Nanobody substitutions against a Polaribacter HD phosphohydrolase

The nanobody covers a mostly helical surface of a metal-dependent HD superfamily phosphohydrolase from Polaribacter, where aromatic and aliphatic side chains lie among charged ones. All structures and binding outcomes here are computed predictions, and none comes from an experiment.

Target sequence: MLNLAKENEAFINDLDEVLFAIWFHDIIYKSRSKRNEKRSAKYALKKLKKFNFKELKKDKISNLILSTQKHKIIVDEDLDNAFLLDFDLAILGQNWDLYEDYTQKIRKEYRMFPNFLYIPARKKVLQGFLNREKLFFTEKYQDLFEQQARENLLKELNSYN

Starting nanobody: QVQLQESGGGLVQAGGSLRLSCAASGRTEDIDFMGWYRQAPGKERELVATILSDGSTIYADSVRGRFTIARDNAKNTVYLQMNSLNPEDTAVYYCNAIILYSLRPRFDDYWGQGTQVTVSS

Backbone model:
């Protein structure tokens, strides 16, 4: 996600806020074995206050983090939120070999959950994506990835039958 | 956001019983699955018991017939009745809740802080 933000820097209004939101998003997903409280926008705001970055739009960062948890645009004043959400989903639009490797990494992250729990949960997630009219919010990412992402999601979904 | 608080752990003699409780708060209406997992020192966290949205229950083989999971939907609380405990049941027990979002590439898993269960011989 950080590399994607740098590649799209020209389209991002508040780059630092987006980069901090990505950093906290990565912490949230890497800390699965830690307390749930560290997985919140509230925790991110506490950490920002400790670092005394007074010129940052801290409320924007908190709302950007929350948007990734809900997968909804919350900050609608510019395109930053739409790009952040598209960066989060960019892996879905990669070629099949990269997507399949990603699905195996996801399976390992959930390895404590046996297949009789994991597979129904994963299928429901995949069907939810396939039911959306558009996976990506920006026209750039729709043009780049929309079709490939839908092919990948359907191929994975069918692999569980 | 979901918060999970476990209680009921402690020290018990082999053959004894304990009842664990897990109270859920926050966005509890979105929870699809709840369950209990445990982690002994030097081992990976493993399933103990889970209760599905339709009320059906699933148990690890090592606890089948000894442990019972139950859910009180009115209190958003899940219980684990542990009977005929043996020293191999010694572990930190974690409550888990799963929310299946159709709008994210991963599902959300929430964990409590854990409660220690120690079974002495």
């Amino acid at each position: 996600m950080l590399n994607l933000a740098k590649e799209n820097e020209a389209f991002i209004n508040d780059l630092d806020e987006v980069l901090f939101a990505i950093w906290f998003h990565d912490i949230i997903y890497k800390s699965r074995s830690k307390r749930n409280e560290k997985r919140s926008a509230k925790y991110a705001l506490k950490k920002l206050k400790k670092f005394n970055f007074k010129e940052l739009k801290k409320d924007k960062i908190s709302n950007l983090i929350l948007s990734t948890q809900k997968h909804k645009i919350i900050v609608d004043e510019d395109l930053d939120n739409a790009f952040l959400l598209d960066f989060d989903l960019a892996i879905l639009g990669q070629n099949w070999d990269l997507y399949e490797d990603y699905t195996q990494k996801i399976r390992k992250e959930y390895r404590m959950f046996p297949n009789f729990l994991y597979i129904p949960a994963r299928k429901k997630v995949l069907q939810g994506f396939l039911n959306r009219e558009k996976l990506f919010f920006t026209e750039k990412y729709q043009d780049l990835f929309e079709q490939q992402a839908r092919e990948n999601l359907l191929k994975e979904l069918n692999s569980y039958n | 956001q979901v918060q999970l608080q476990e209680s009921g752990g402690g020290l018990v003699q082999a053959g004894g019983s304990l009842r664990l409780s897990c109270a859920a708060s926050g966005r509890t209406e979105d929870i699809d699955f709840m369950g209990w997992y445990r982690q002994a020192p030097g081992k990976e966290r493993e399933l103990v018991a889970t209760i599905l949205s339709d009320g059906s229950t699933i148990y690890a083989d090592s606890v089948r017939g000894r442990f019972t999971i139950a859910r009180d939907n009115a209190k958003n609380t899940v219980y684990l009745q542990m009977n005929s405990l043996n020293p191999e049941d010694t572990a930190v027990y974690y409550c888990n809740a799963i929310i299946l979002y159709s709008l994210r590439p991963r599902f959300d898993d929430y964990w409590g802080q854990g409660t220690q269960v120690t079974v002495s011989s």

Numbering is sequential along each chain and follows no antibody scheme. At the start, the binder's framework and CDR2 cover target Met112, Phe113, Pro114, Phe116 and Leu117. CDR3 also lies on Phe113 and extends across target Tyr110 to Leu89, Tyr102 and Phe129. Salt bridges join binder Asp32, Glu44, Arg106 and Asp109 to target Lys124, Arg111, Glu109 and Arg32, respectively. Each step modifies the template, meaning the best design so far, and is compared with it.

Step 1. D32G+P105A ranks below the starting design and is dropped. In the template, Asp32 of CDR1 pairs with target Lys124, while Pro105 of CDR3 rests against target Leu89, Tyr102 and Phe129 and makes a backbone hydrogen bond to Arg122. The variant cannot be placed reliably. Losing either the charge or the nonpolar ring could be responsible, and this step cannot separate them.

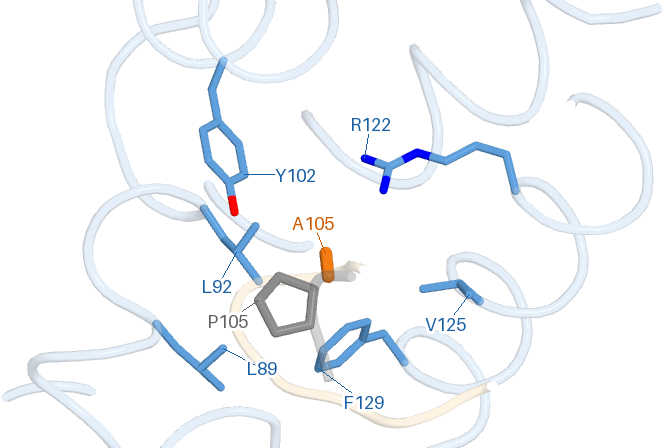
P105A near target Leu89, Tyr102 and Phe129, with the old side chain in gray, the new one in orange and target residues in blue. The close-ups each come from a single predicted structure, whose polar contacts are dashed; the text goes by what most predictions agree on, which may be fewer bonds.

Step 2. R104H underperforms in silico, leaving the template unchanged. Arg104 in CDR3 lies against target Tyr29 and hydrogen-bonds to it, whereas the histidine variant has no well-defined binding mode. Histidine is shorter and mostly neutral, so it may lack the reach or charge this position needs.

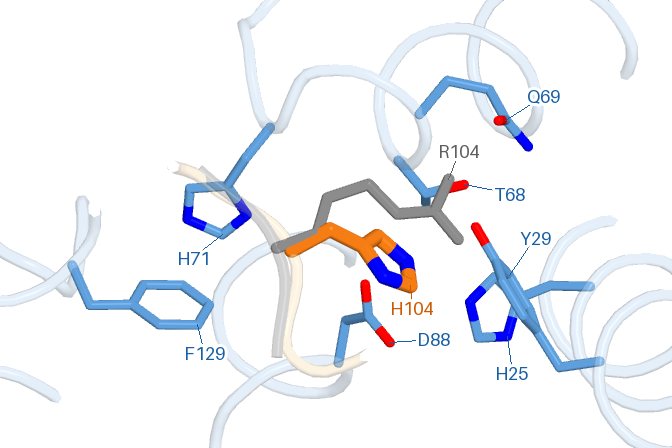
R104H among target Tyr29, Gln69 and His71.

Step 3. I58H scores above the starting design and becomes the template. This CDR2 position contacts target Phe116 both before and after, and a flat imidazole may suit the phenyl ring better than a branched aliphatic chain does. Contacts also appear elsewhere: binder Phe33 meets target Leu117, binder Thr50 meets target Phe116, and binder Leu103 gains a backbone hydrogen bond to target Arg132.

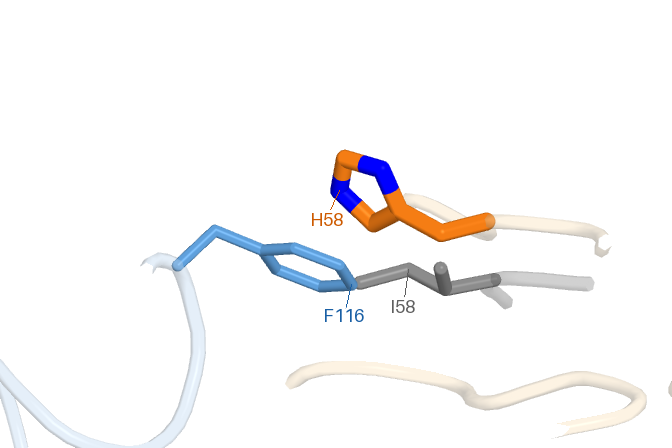
I58H beside target Phe116.

Step 4. Y101G ranks level with the template and is not kept. Tyr101 in CDR3 has no persistent contact with the target, and glycine only grazes target Lys124. Removing the whole ring makes little difference, which suggests that it contributes little to the interface.

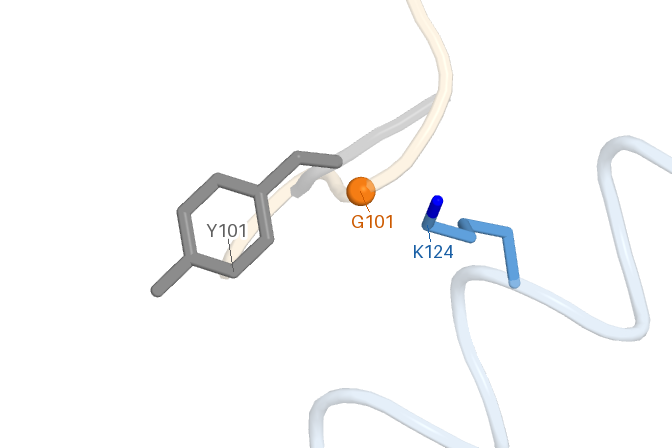
Y101G near target Lys124.

Step 5. P105W is predicted to bind far more weakly and is discarded. The binder's proline fits among target Leu89, Tyr102 and Phe129, but with tryptophan the model finds no dependable arrangement. The pocket is largely nonpolar, so the bulk of the indole is a likelier problem than its hydrophobicity.

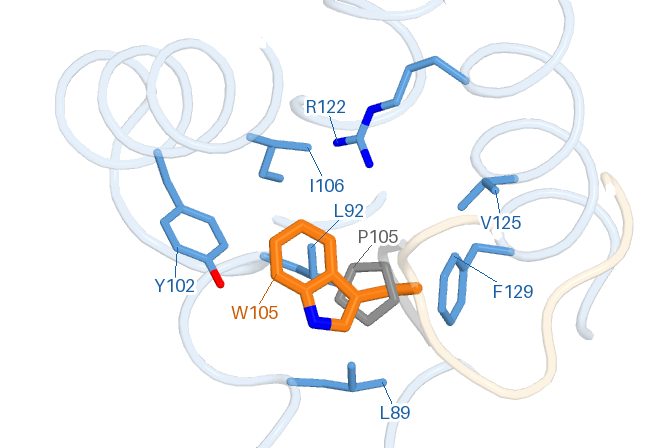
P105W among target Leu89, Leu92, Tyr102 and Phe129.

Step 6. F107P scores far below the template, which stands. Phe107 in CDR3 nestles among target Tyr110, Phe113, Tyr118 and Ala121 and forms a backbone hydrogen bond to Tyr110. The variant's position on the target is uncertain. Proline removes the aromatic ring and the backbone NH and restricts the loop, any of which could be costly.

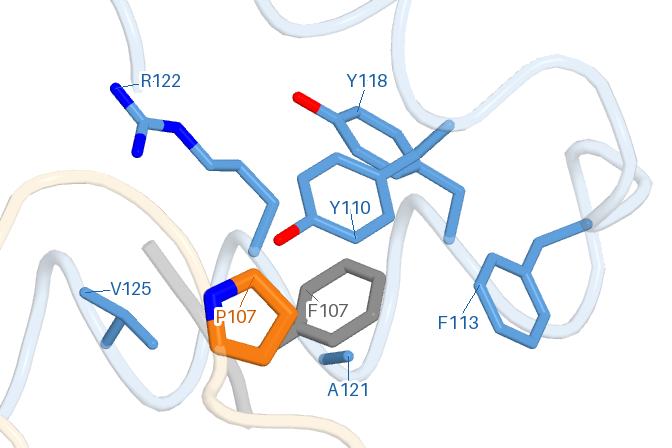
F107P among target Tyr110, Phe113, Tyr118 and Ala121.

Step 7. H58W leaves the ranking about the same, so His58 stays. Tryptophan lies on target Phe116 as histidine does, while binder Thr50 loses its contact with target Leu117. Together with step 3, this suggests that a flat ring is useful here and that enlarging it brings no net benefit.

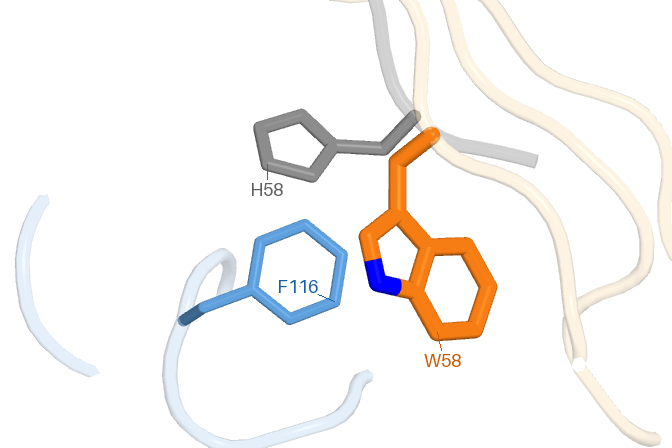
H58W beside target Phe116.

Step 8. F107S underperforms by a wide margin in silico and is dropped. No reliable complex emerges to replace the phenylalanine's contacts with target Tyr110, Phe113, Tyr118 and Ala121. Unlike proline, serine keeps an ordinary backbone, which points to the missing ring as a cause common to both results.

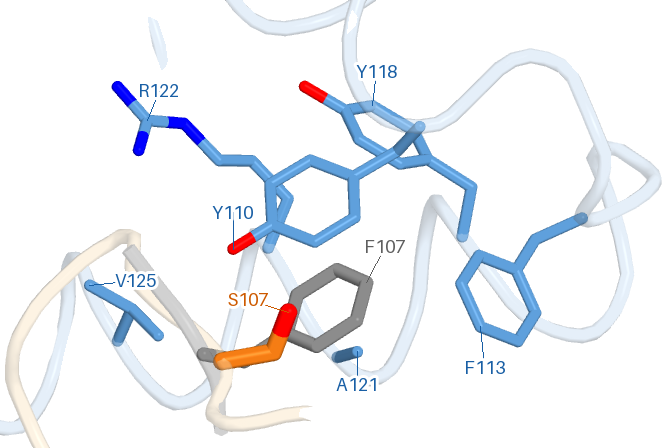
F107S, laid onto the earlier design's pose, among target Tyr110, Phe113 and Tyr118.

Step 9. L52S+R104H ranks far lower, and neither substitution is kept. In the template, Leu52 of CDR2 only brushes target Leu117, and binder Arg104 engages target Tyr29; the variant's contacts cannot be assigned with confidence. The loss exceeds that of R104H alone, hinting that L52S adds a cost, although the template has changed since step 2.

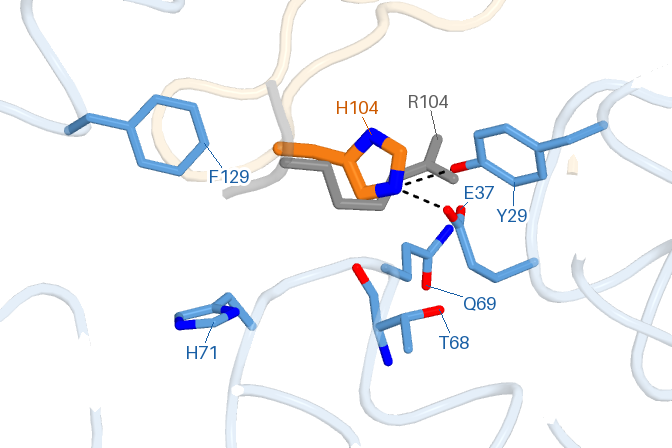
R104H near target Tyr29, Glu37, Gln69 and His71.

Step 10. L103F+D108P outperforms the template in silico, and both CDR3 substitutions carry forward. Binder Leu103 touches target Lys70 and His71. Phenylalanine keeps the Lys70 contact and the backbone hydrogen bond to target Arg132, but leaves His71. Neither aspartate nor proline at binder position 108 holds a lasting contact. Elsewhere, binder Arg106 leaves target Ile106, and binder Arg27 approaches the like-charged Lys70. These contacts do not explain the gain. Proline might stiffen the loop usefully, but neither substitution can be credited alone.

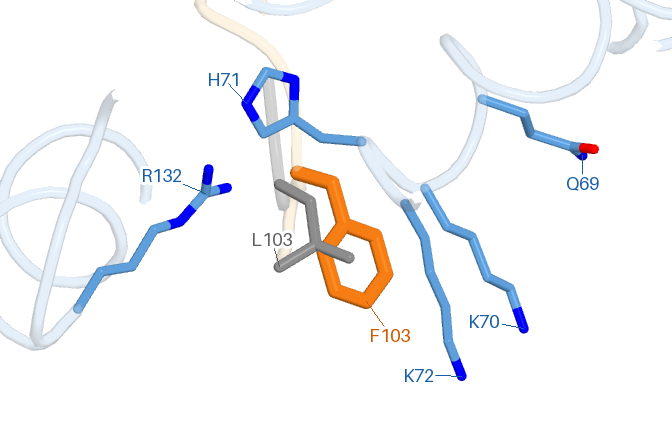
L103F near target Lys70, His71 and Arg132.

Step 11. With F107L, predicted binding is much weaker, and the template stands. The phenylalanine's fit against target Tyr110, Phe113, Tyr118 and Ala121 gives way to an unresolved binding mode. Leucine is nonpolar too, so hydrophobicity alone seems insufficient; this cluster of target rings probably favors the size and flat face of another ring.

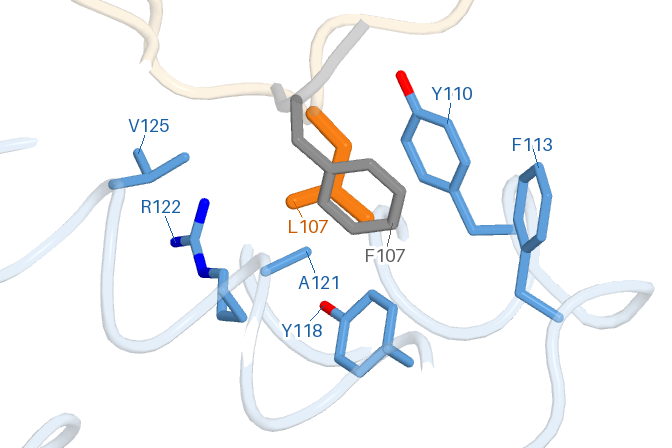
F107L among target Tyr110, Phe113, Tyr118 and Ala121.

Step 12. L100F scores below the template and is set aside. Leu100 in CDR3 rests on target Ala121 and Lys124. Phenylalanine keeps both and adds target Pro120, while binder Phe107 picks up target Val125. The interface gains contacts yet ranks lower, so the contacts alone do not account for the result.

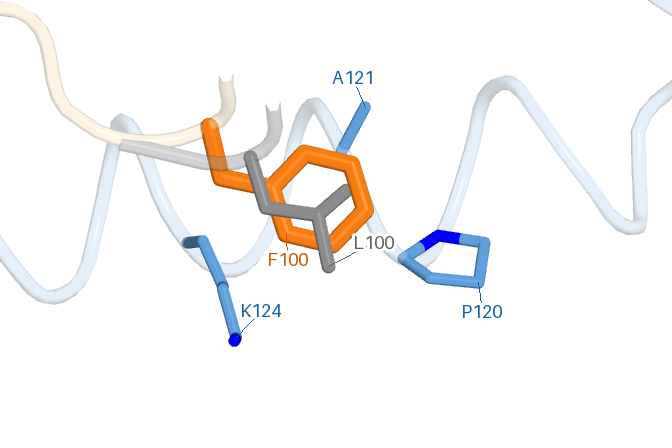
L100F beside target Pro120, Ala121 and Lys124.

Step 13. F103K+F107Q ranks far below the template and is discarded. Binder Phe103 lies on target Lys70 and binder Phe107 occupies the aromatic cluster, but the variant has no trustworthy placement. Earlier results at position 107 make the loss of that ring a plausible cause. The new lysine could also repel Lys70, though its effect is not isolated.

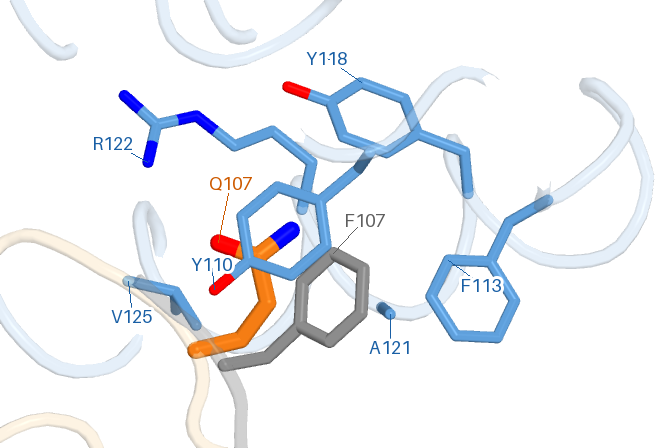
F107Q among target Tyr110, Phe113, Tyr118 and Ala121.

Step 14. T50W+P105Q is predicted to bind far more weakly and is not kept. In CDR2, Thr50 touches target Phe116 and Leu117, whereas tryptophan touches Phe113 and Leu117. Binder Gln105 retains proline's contacts and adds hydrogen bonds to target Tyr102 and the backbone of target Asp88. Among other shifts, binder Asp32 gains a salt bridge to target Lys124, binder Glu44 loses its bridge to target Arg111, and binder Phe103 loses its hydrogen bond to target Arg132. Burying a polar amide may cost more than its hydrogen bonds repay, or tryptophan may displace the neighboring framework; the two effects are confounded.

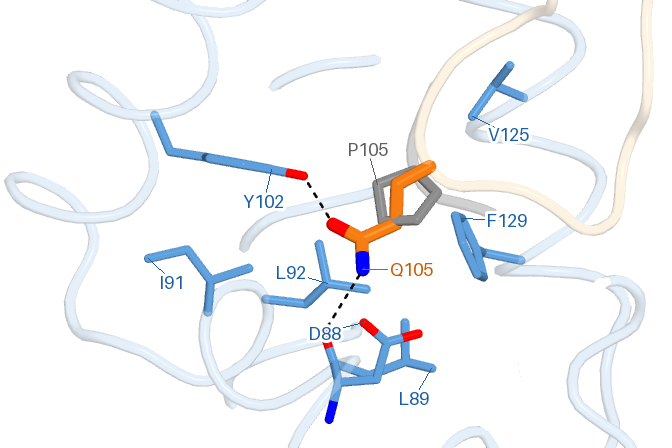
P105Q among target Asp88, Leu89, Tyr102 and Phe129.

Step 15. F33S ranks lower, so the template keeps its phenylalanine. Phe33 in CDR1 leans on target Leu117, which serine scarcely reaches. A small hydroxyl side chain probably leaves that nonpolar surface less well covered.

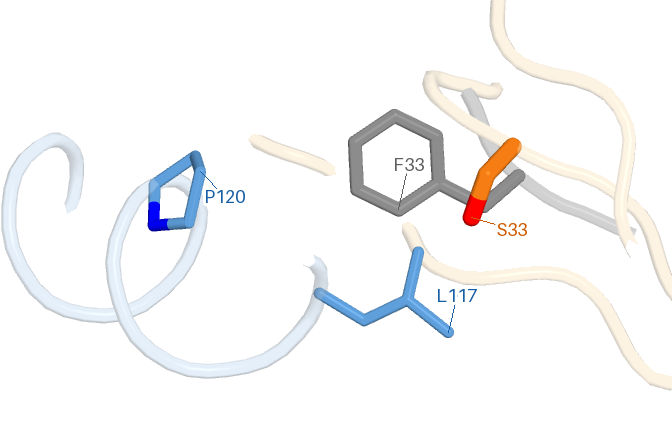
F33S near target Leu117 and Pro120.

Step 16. P105L is predicted to bind more tightly and enters the template. Leucine preserves the contacts with target Leu89 and Phe129 and the backbone hydrogen bond to Arg122, while trading target Tyr102 for Leu92. Binder Arg106 regains target Ile106 but loses a hydrogen bond to Tyr102, and binder Phe103 loses its bond to target Arg132. Leucine plausibly fills the nonpolar pocket better than proline, without the bulk of tryptophan.

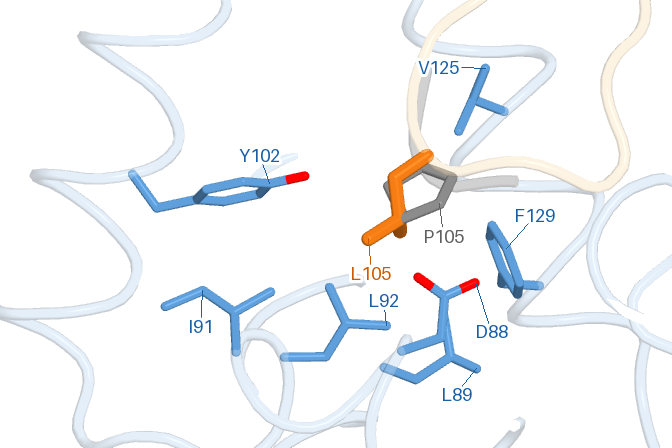
P105L among target Leu89, Leu92, Tyr102 and Phe129.

Step 17. R104S underperforms in silico and is dropped. In this template, binder Arg104 lies against target Gln69, while serine makes only glancing contact with target Gln69, Val125 and Phe129. As with histidine, the shorter reach or the missing positive charge may be the cause.

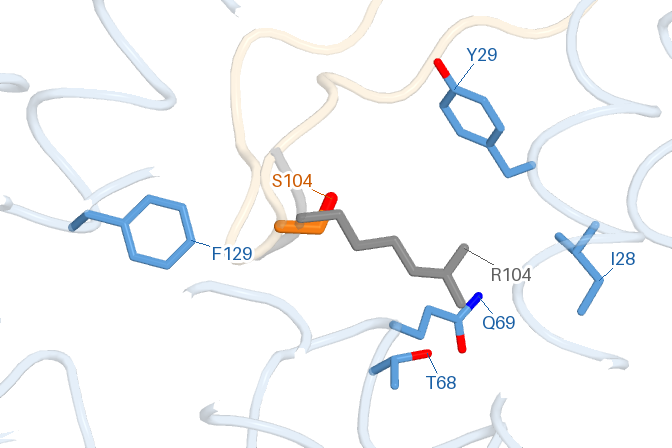
R104S near target Tyr29, Gln69 and Phe129.

The best design overall is the template from step 16, carrying I58H+L103F+P105L+D108P. It ranks far above the starting nanobody, and its interface is predicted with confidence.

Final nanobody: QVQLQESGGGLVQAGGSLRLSCAASGRTEDIDFMGWYRQAPGKERELVATILSDGSTHYADSVRGRFTIARDNAKNTVYLQMNSLNPEDTAVYYCNAIILYSFRLRFPDYWGQGTQVTVSS

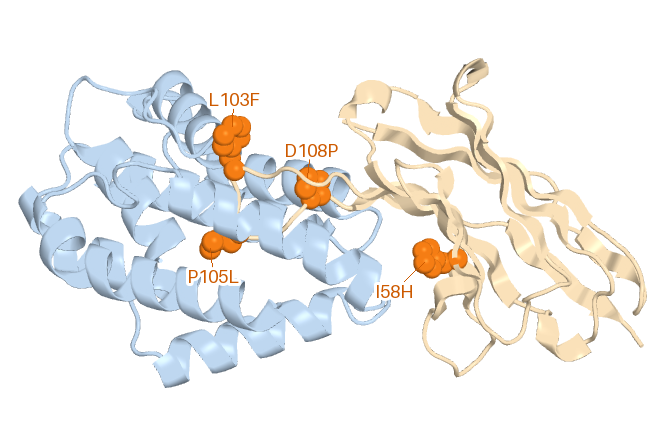
The final complex, with the target in pale blue, the binder in pale orange and the side chains that differ from the start as orange spheres.

The predictions favor a binder that fills two nonpolar sites with CDR3. Position 107 calls for phenylalanine among target Tyr110, Phe113, Tyr118 and Ala121, and position 105 for a medium aliphatic side chain, leucine, against target Leu89, Leu92 and Phe129. Around these, the models prefer arginine at binder position 104, leucine at 100, phenylalanine at 33 over target Leu117, and a flat ring at 58 against target Phe116. Binder Phe103 and Pro108 are supported only as a pair, while the ring of Tyr101 appears dispensable. Framework Tyr37, Leu47 and Trp111 cover the target's stretch from Met112 to Phe116, and binder Glu44, Arg106 and Asp109 supply salt bridges, though no step tests them. The predictions argue against replacing binder Phe107, shortening Arg104 or Phe33, and putting large aromatic rings at 100 or 105.